Engineer: The target is a type III secretion protein from Vibrio cholerae: MKFILNFFLCLLITACANEKTTVIGEFDSRDIANKVLVLLSNYDIEAALTRQKDSYIVSVNEANELNARIILTKYNFYFVDDSLNELLESKFSSLSKLETVKSNLLLSKDIHNKLSALPNVMKVSVIVNGEKNKRVAVMVMSIDELSIENKKNINDFLIGIMSETDTVTVKYFVHRGVNDLLAEKVPFSTP
The starting minibinder is: DDKEEIEELIEHLEKLKSRYRRELKEADDDDDDDDDDDFADFLEEAIDIIEEQIDQLEDALDDAD

Computed backbone of the complex, before any changes:
């Protein structure tokens, strides 16, 4: 009995060690936050979603923080944060180069968020530069190859928000890891 | 005020550039992925554009002084 009591004290100390959670992302879209939860679940990382005002907070156990951040970085979920949003929405400045960069970052954020919300899209990268002759580079990575119609709809959307003097480059990729997981070594797939 | 905004934007763009450079290095190290060359080309273009944005902001910083 006394040895069992000492064992229970060790178990209680281990069980009373708080499982600390840490925030790994804050998102303004529930759809994006849900994609993060599903993505992390595919890597056997449990995550919690908490709504705070107009934001969706994703947190994980501290033991999984590094792996979760690596995964989110790989899928470009760290593009937009709250400090950048506040900066981009600040009052107009008379410095034209500053306002041009802010305007282009706002446009890239808007395109990124709209494309990232599409159901088959996993990763989006958007870069915008220029004033009258903008250069827009867009990368869309999808789970499966997008249909010709879906690609046309994305192209039409991008053309519709650009002027005739702008240059738009869109590249489409299929996420290779999904189809090759059974044939190759799978990172983070099993405990 | 404008100076602080410009410096914060430069810091953000430097972090984004560093992230894309890291992704570019990872794409070059993958030996079984045919799409990596096209993805690497996109990252190189994105980094060039980010560098142009930083140059524009550095010019704006000089004007703010």
């Amino acid at each position: 009995m006394k040895f069992i009591l000492n064992f229970f004290l060790c178990l209680l100390i281990t069980a009373c060690a708080n499982e600390k959670t840490t925030v790994i992302g804050e998102f303004d879209s529930r759809d994006i936050a849900n994609k993060v939860l599903v993505l992390l679940s595919n890597y056997d990382i449990e995550a919690a979603l908490t709504r705070q005002k107009d934001s969706y907070i994703v947190s994980v156990n501290e033991a999984n923080e590094l792996n979760a951040r690596i995964i989110l970085t790989k899928y470009n979920f760290y593009f937009v944060d709250d400090s950048l949003n506040e900066l981009l929405e600040s009052k107009f400045s008379s410095l034209s180069k500053l306002e041009t960069v802010k305007s282009n970052l706002l446009l890239s954020k808007d395109i990124h968020n709209k494309l990232s919300a599409l159901p088959n899209v996993m990763k989006v990268s958007v870069i915008v530069n220029g004033e009258k002759n903008k250069r827009v580079a867009v990368m869309v990575m999808s789970i499966d190859e997008l249909s010709i119609e879906n690609k046309k709809n994305i192209n039409d959307f991008l053309i519709g928000i650009m002027s005739e003097t702008d240059t738009v480059t869109v590249k489409y990729f299929v996420h290779r890891g999904v189809n090759d997981l059974l044939a190759e070594k799978v990172p983070f797939s099993t405990p | 005020d404008d100076k602080e905004e410009i410096e914060e934007l430069i810091e953000h763009l430097e972090k984004l550039k560093s992230r894309y450079r890291r992704e570019l290095k990872e794409a070059d190290d993958d030996d079984d992925d045919d799409d990596d060359d096209d993805f690497a080309d996109f990252l190189e273009e994105a980094i060039d554009i980010i560098e142009e944005q930083i140059d524009q902001l550095e010019d704006a910083l000089d004007d703010a002084d």

Analyst: All structures and binding outcomes here are computed, not measured.

Engineer: What happens with R to G at binder position 19, Y to E at 20 and D to K at 38?

Analyst: That candidate ranks worse, so the start remains the parent. In helix 1, G19 gives up arginine's contacts with target T73 and N76, and E20 loses tyrosine's packing against target I127. K38 still meets target F173. The lost contacts probably matter, but their effects can't be separated.

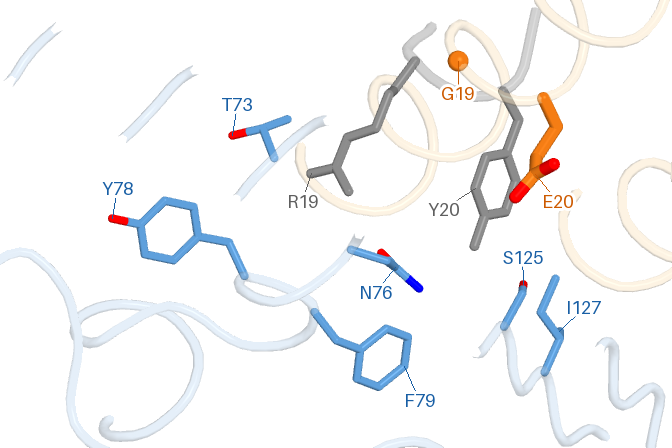
R to G at 19 and Y to E at 20 near target T73, N76 and I127, with old side chains gray, new ones orange and target residues blue. Throughout, dashed lines are the polar contacts of just the one model drawn; the text goes by what most predictions agree on, which may be fewer bonds.

Engineer: And Q to D at position 56, in helix 2?

Analyst: It is predicted to strengthen binding and becomes the parent. The side chain trades target V101 for K97, while binder D36 loses its salt bridge to target R176. A negative charge plausibly suits the neighboring lysine.

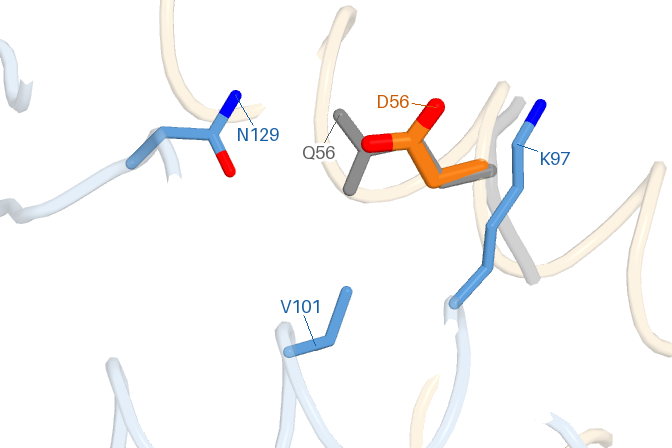
Q to D at 56, with target K97 and V101.

Engineer: How does E to R at position 5 fare?

Analyst: Far worse in the ranking, so E5 stays. This helix 1 glutamate forms a hydrogen bond with target S90 and a salt bridge with K102. Arginine keeps the packing against target L87 but loses both links and brings positive charge beside K102, probably causing repulsion.

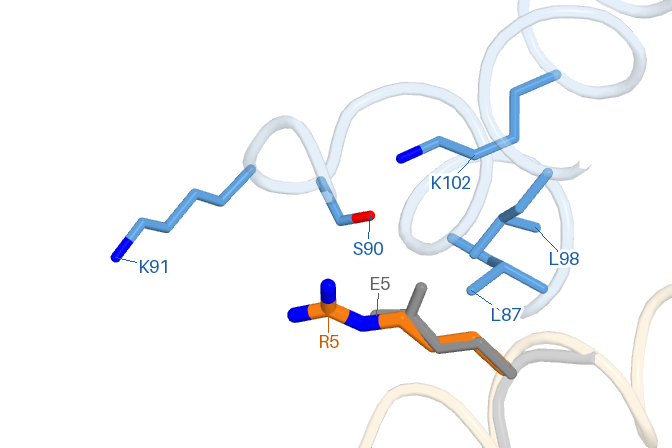
E to R at 5, with target L87, S90 and K102.

Engineer: What about I to W at position 49?

Analyst: It is computed to be unfavorable and is dropped. I49, in helix 2, lies against target I127, N129 and R135. Tryptophan adds hydrogen bonds to N129 and the V128 backbone but leaves R135, which also loses its salt bridge with binder E52. The bulky ring may disturb more than it adds.

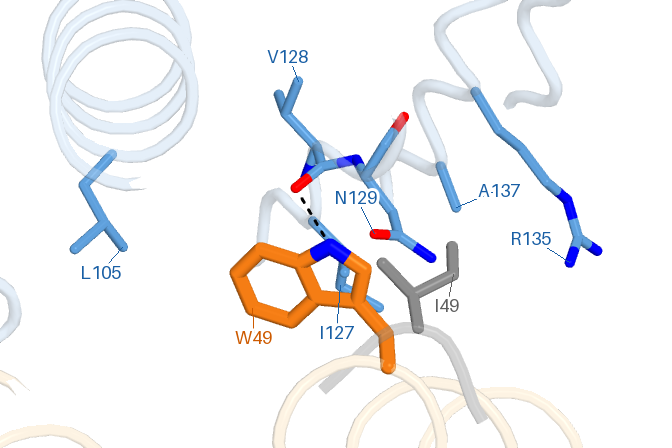
I to W at 49, with target I127, V128, N129 and R135.

Engineer: Suppose we change A to L at position 60?

Analyst: That ranks far worse, and alanine stays. Late in helix 2, A60 only grazes target L95, K97 and L98. With leucine, the binder can't be placed reliably, which suggests there is little room here.

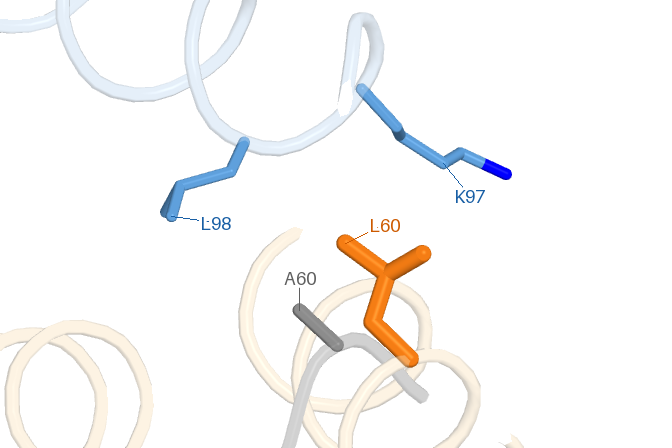
A to L at 60, with target K97 and L98.

Engineer: And F to L at position 42?

Analyst: Predicted binding weakens sharply, so the parent stands. From helix 2, F42 covers target strand residues S125, A137, V138 and M139. The leucine version has no dependable binding arrangement; a smaller side chain probably can't replace that broad, flat ring.

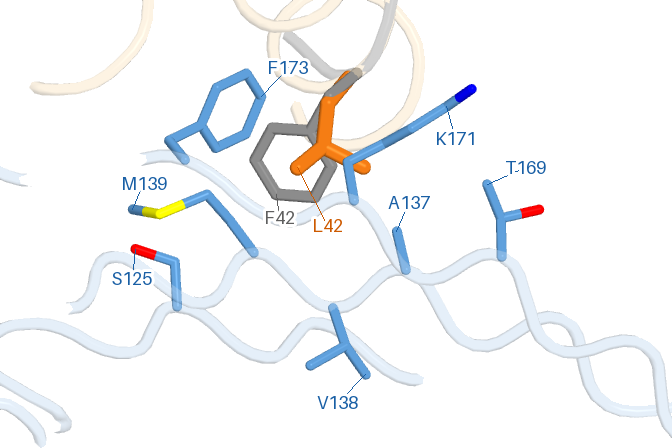
F to L at 42, with target S125, A137, V138 and M139.

Engineer: What does I to L at position 49 do?

Analyst: This candidate is predicted to bind more tightly and is the new parent. Leucine touches the same target residues, I127, N129 and R135, so the contacts don't explain the gain. It may fit better without tryptophan's bulk, and it generally favors helices more than isoleucine does.

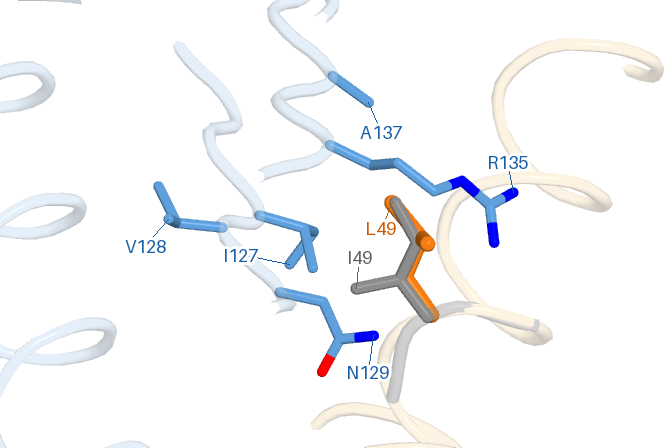
I to L at 49, with target I127, N129 and R135.

Engineer: How about Q to F at position 53?

Analyst: It is computed to be strongly unfavorable and is discarded. Q53, in helix 2, hydrogen-bonds to the target's V128 backbone and rests against N129. Phenylalanine's side chain can't form that bond and may crowd the site; where this candidate sits is uncertain.

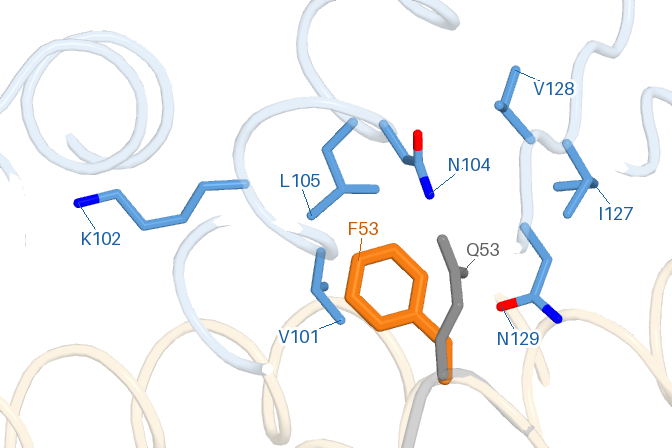
Q to F at 53, laid onto the earlier design's pose, with target V128 and N129.

Engineer: And A to I at position 60?

Analyst: It ranks far worse, leaving the parent unchanged. As with leucine, alanine's light touch on target L95, K97 and L98 gives way to an unreliable placement. Large hydrophobic side chains seem not to fit.

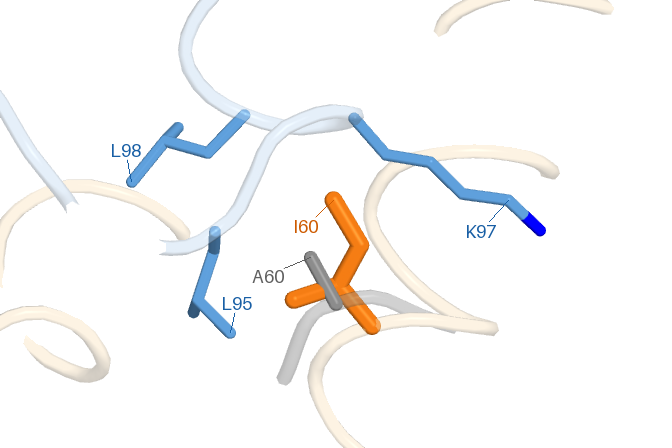
A to I at 60, with target L95, K97 and L98.

Engineer: What comes of D to E at position 59?

Analyst: The ranking is about level, so D59 stays. Both acids form a salt bridge from helix 2 to target K97. Glutamate adds packing against that lysine, but charge seems to matter more than length.

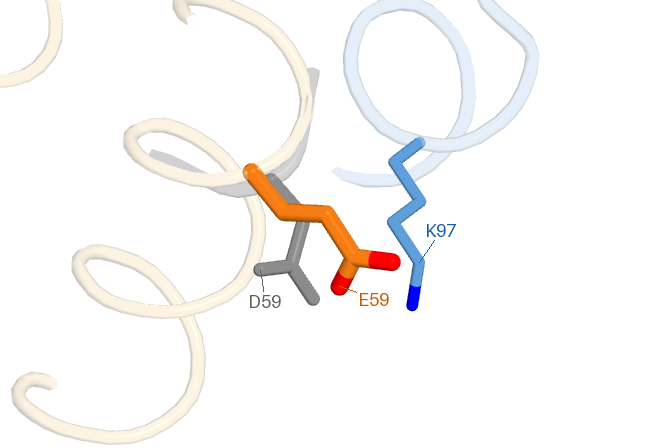
D to E at 59, with target K97.

Engineer: And L to N at position 9?

Analyst: The candidate is predicted to bind far more weakly and is set aside. L9, in helix 1, nestles against target L87 and K102. Asparagine yields no trustworthy arrangement, probably because a polar amide replaces that hydrophobic packing poorly.

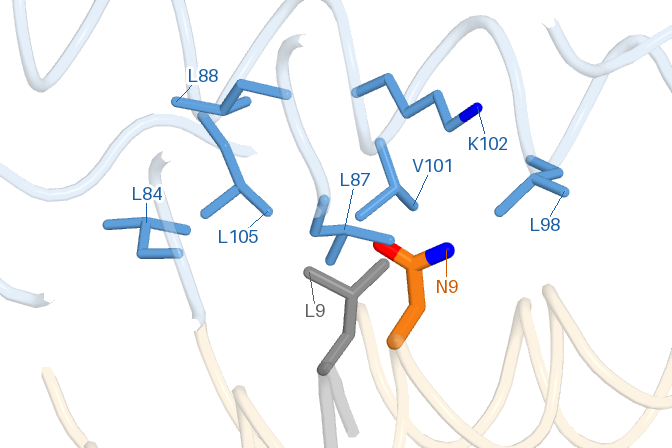
L to N at 9, with target L87 and K102.

Engineer: Take E to F at position 45, L to R at 49 and A to D at 60 together.

Analyst: They rank far worse, and none is kept. F45 gains packing against target A137, and D60 hydrogen-bonds to the target backbone at K97 and L98. However, R49 puts positive charge near target R135, and binder E52 and Q53 lose contacts with target N129. Repulsion is plausible, but no single change can be blamed.

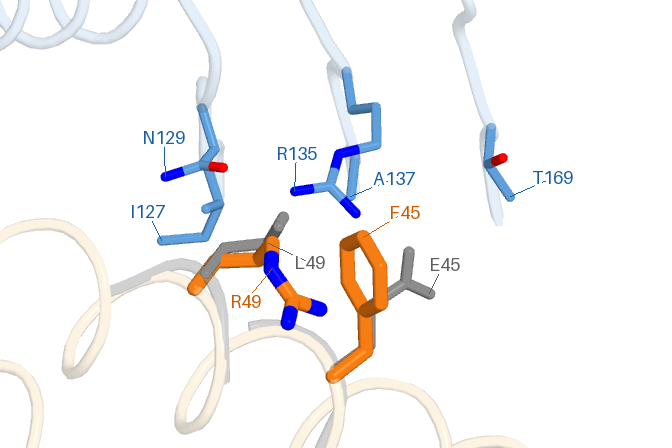
L to R at 49 and E to F at 45, with target I127, N129, R135 and A137.

Engineer: What about E to V at position 8?

Analyst: Predicted binding is essentially unchanged, and E8 remains. Either side chain leans from helix 1 onto target L87, so this contact apparently doesn't depend on charge.

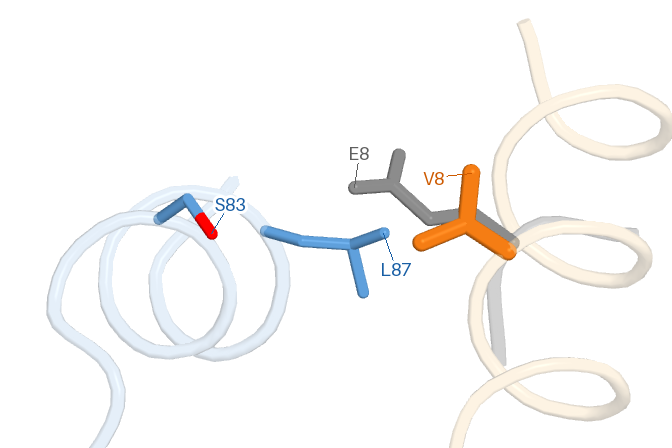
E to V at 8, with target S83 and L87.

Engineer: Now F to M at position 39, E to L at 45 and Q to N at 53?

Analyst: Together these helix 2 changes are computed to be favorable, and all enter the parent. M39 keeps target F173 but lets go of M139. L45 packs against target A137 and T169, which glutamate only brushed. N53 retains the bond to the target's V128 backbone and adds one to N129, as binder E52 loses its own. Hydrophobic cover and a shorter amide may both help, though neither is tested alone.

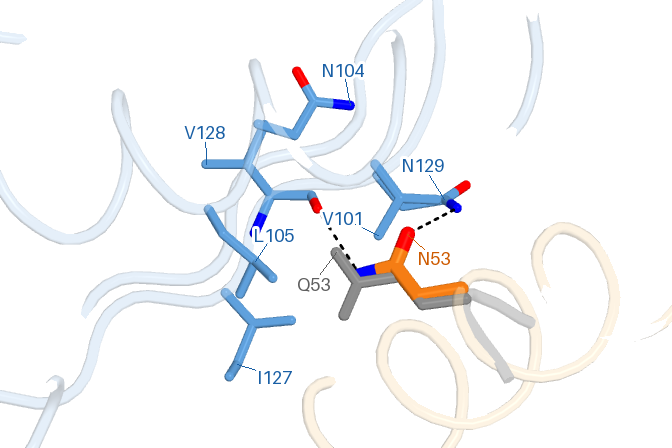
Q to N at 53, with target V128 and N129.

Engineer: And M to F at position 39, L to A at 45 and E to R at 52?

Analyst: That combination is predicted to weaken binding, so the parent holds. F39 regains target M139, and R52 rests on target N129, which glutamate hardly reached. A45, though, loses the packing against target A137 and T169. That loss may be the cost, but the other changes could contribute.

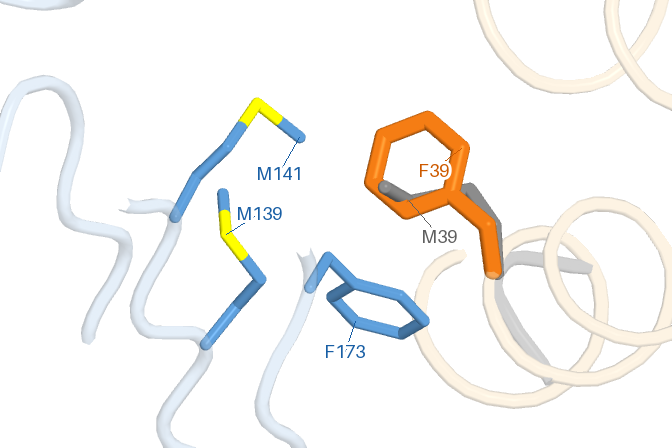
M to F at 39, with target M139 and F173.

Engineer: What about H to Y at position 12, K to R at 15 and D to W at 35?

Analyst: They rank about the same and aren't adopted. Y12 keeps histidine's contact with target L84 and adds a hydrogen bond to the F79 backbone. R15 just brushes target D81, where lysine had no steady partner. W35 spreads over target M141, F173 and R176, where aspartate merely grazed F173. Why these extra contacts bring no predicted gain is unclear.

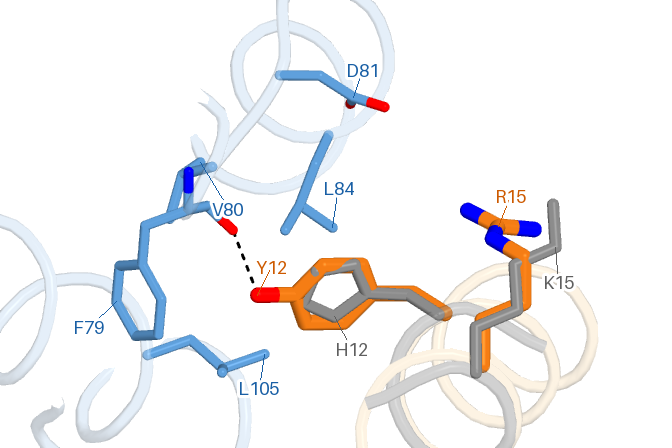
H to Y at 12 and K to R at 15, with target F79, D81 and L84.

Engineer: Which design is best overall?

Analyst: The one carrying M39, L45, L49, N53 and D56, which ranks far better than the start and has a confidently predicted interface: DDKEEIEELIEHLEKLKSRYRRELKEADDDDDDDDDDDMADFLELAIDLIEENIDDLEDALDDAD

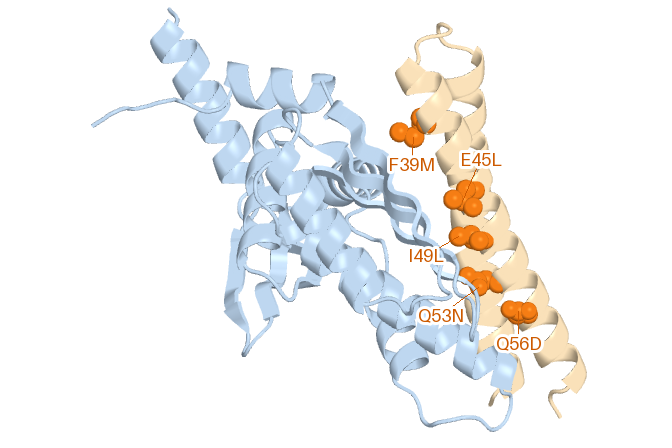
The final complex, target pale blue and binder pale orange, with side chains that differ from the start as orange spheres.

Engineer: So what does this target want from a binder?

Analyst: The predictions favor hydrophobic cover on its strands: binder F42's ring over target A137 and M139, and L49 against I127. On its helices, they favor binder L9 against target L87, with acids at 5, 56 and 59 facing target K102 and K97.

They also favor an amide at binder position 53 bonding to the target's V128 backbone, and a small residue at 60. Leucine at 45 looks useful, though it is supported only in combination, while 8 tolerates glutamate or valine.

They disfavor positive charge beside target K102 and possibly R135, large side chains such as tryptophan at 49, phenylalanine at 53 or leucine and isoleucine at 60, and shrinking F42 or making position 9 polar.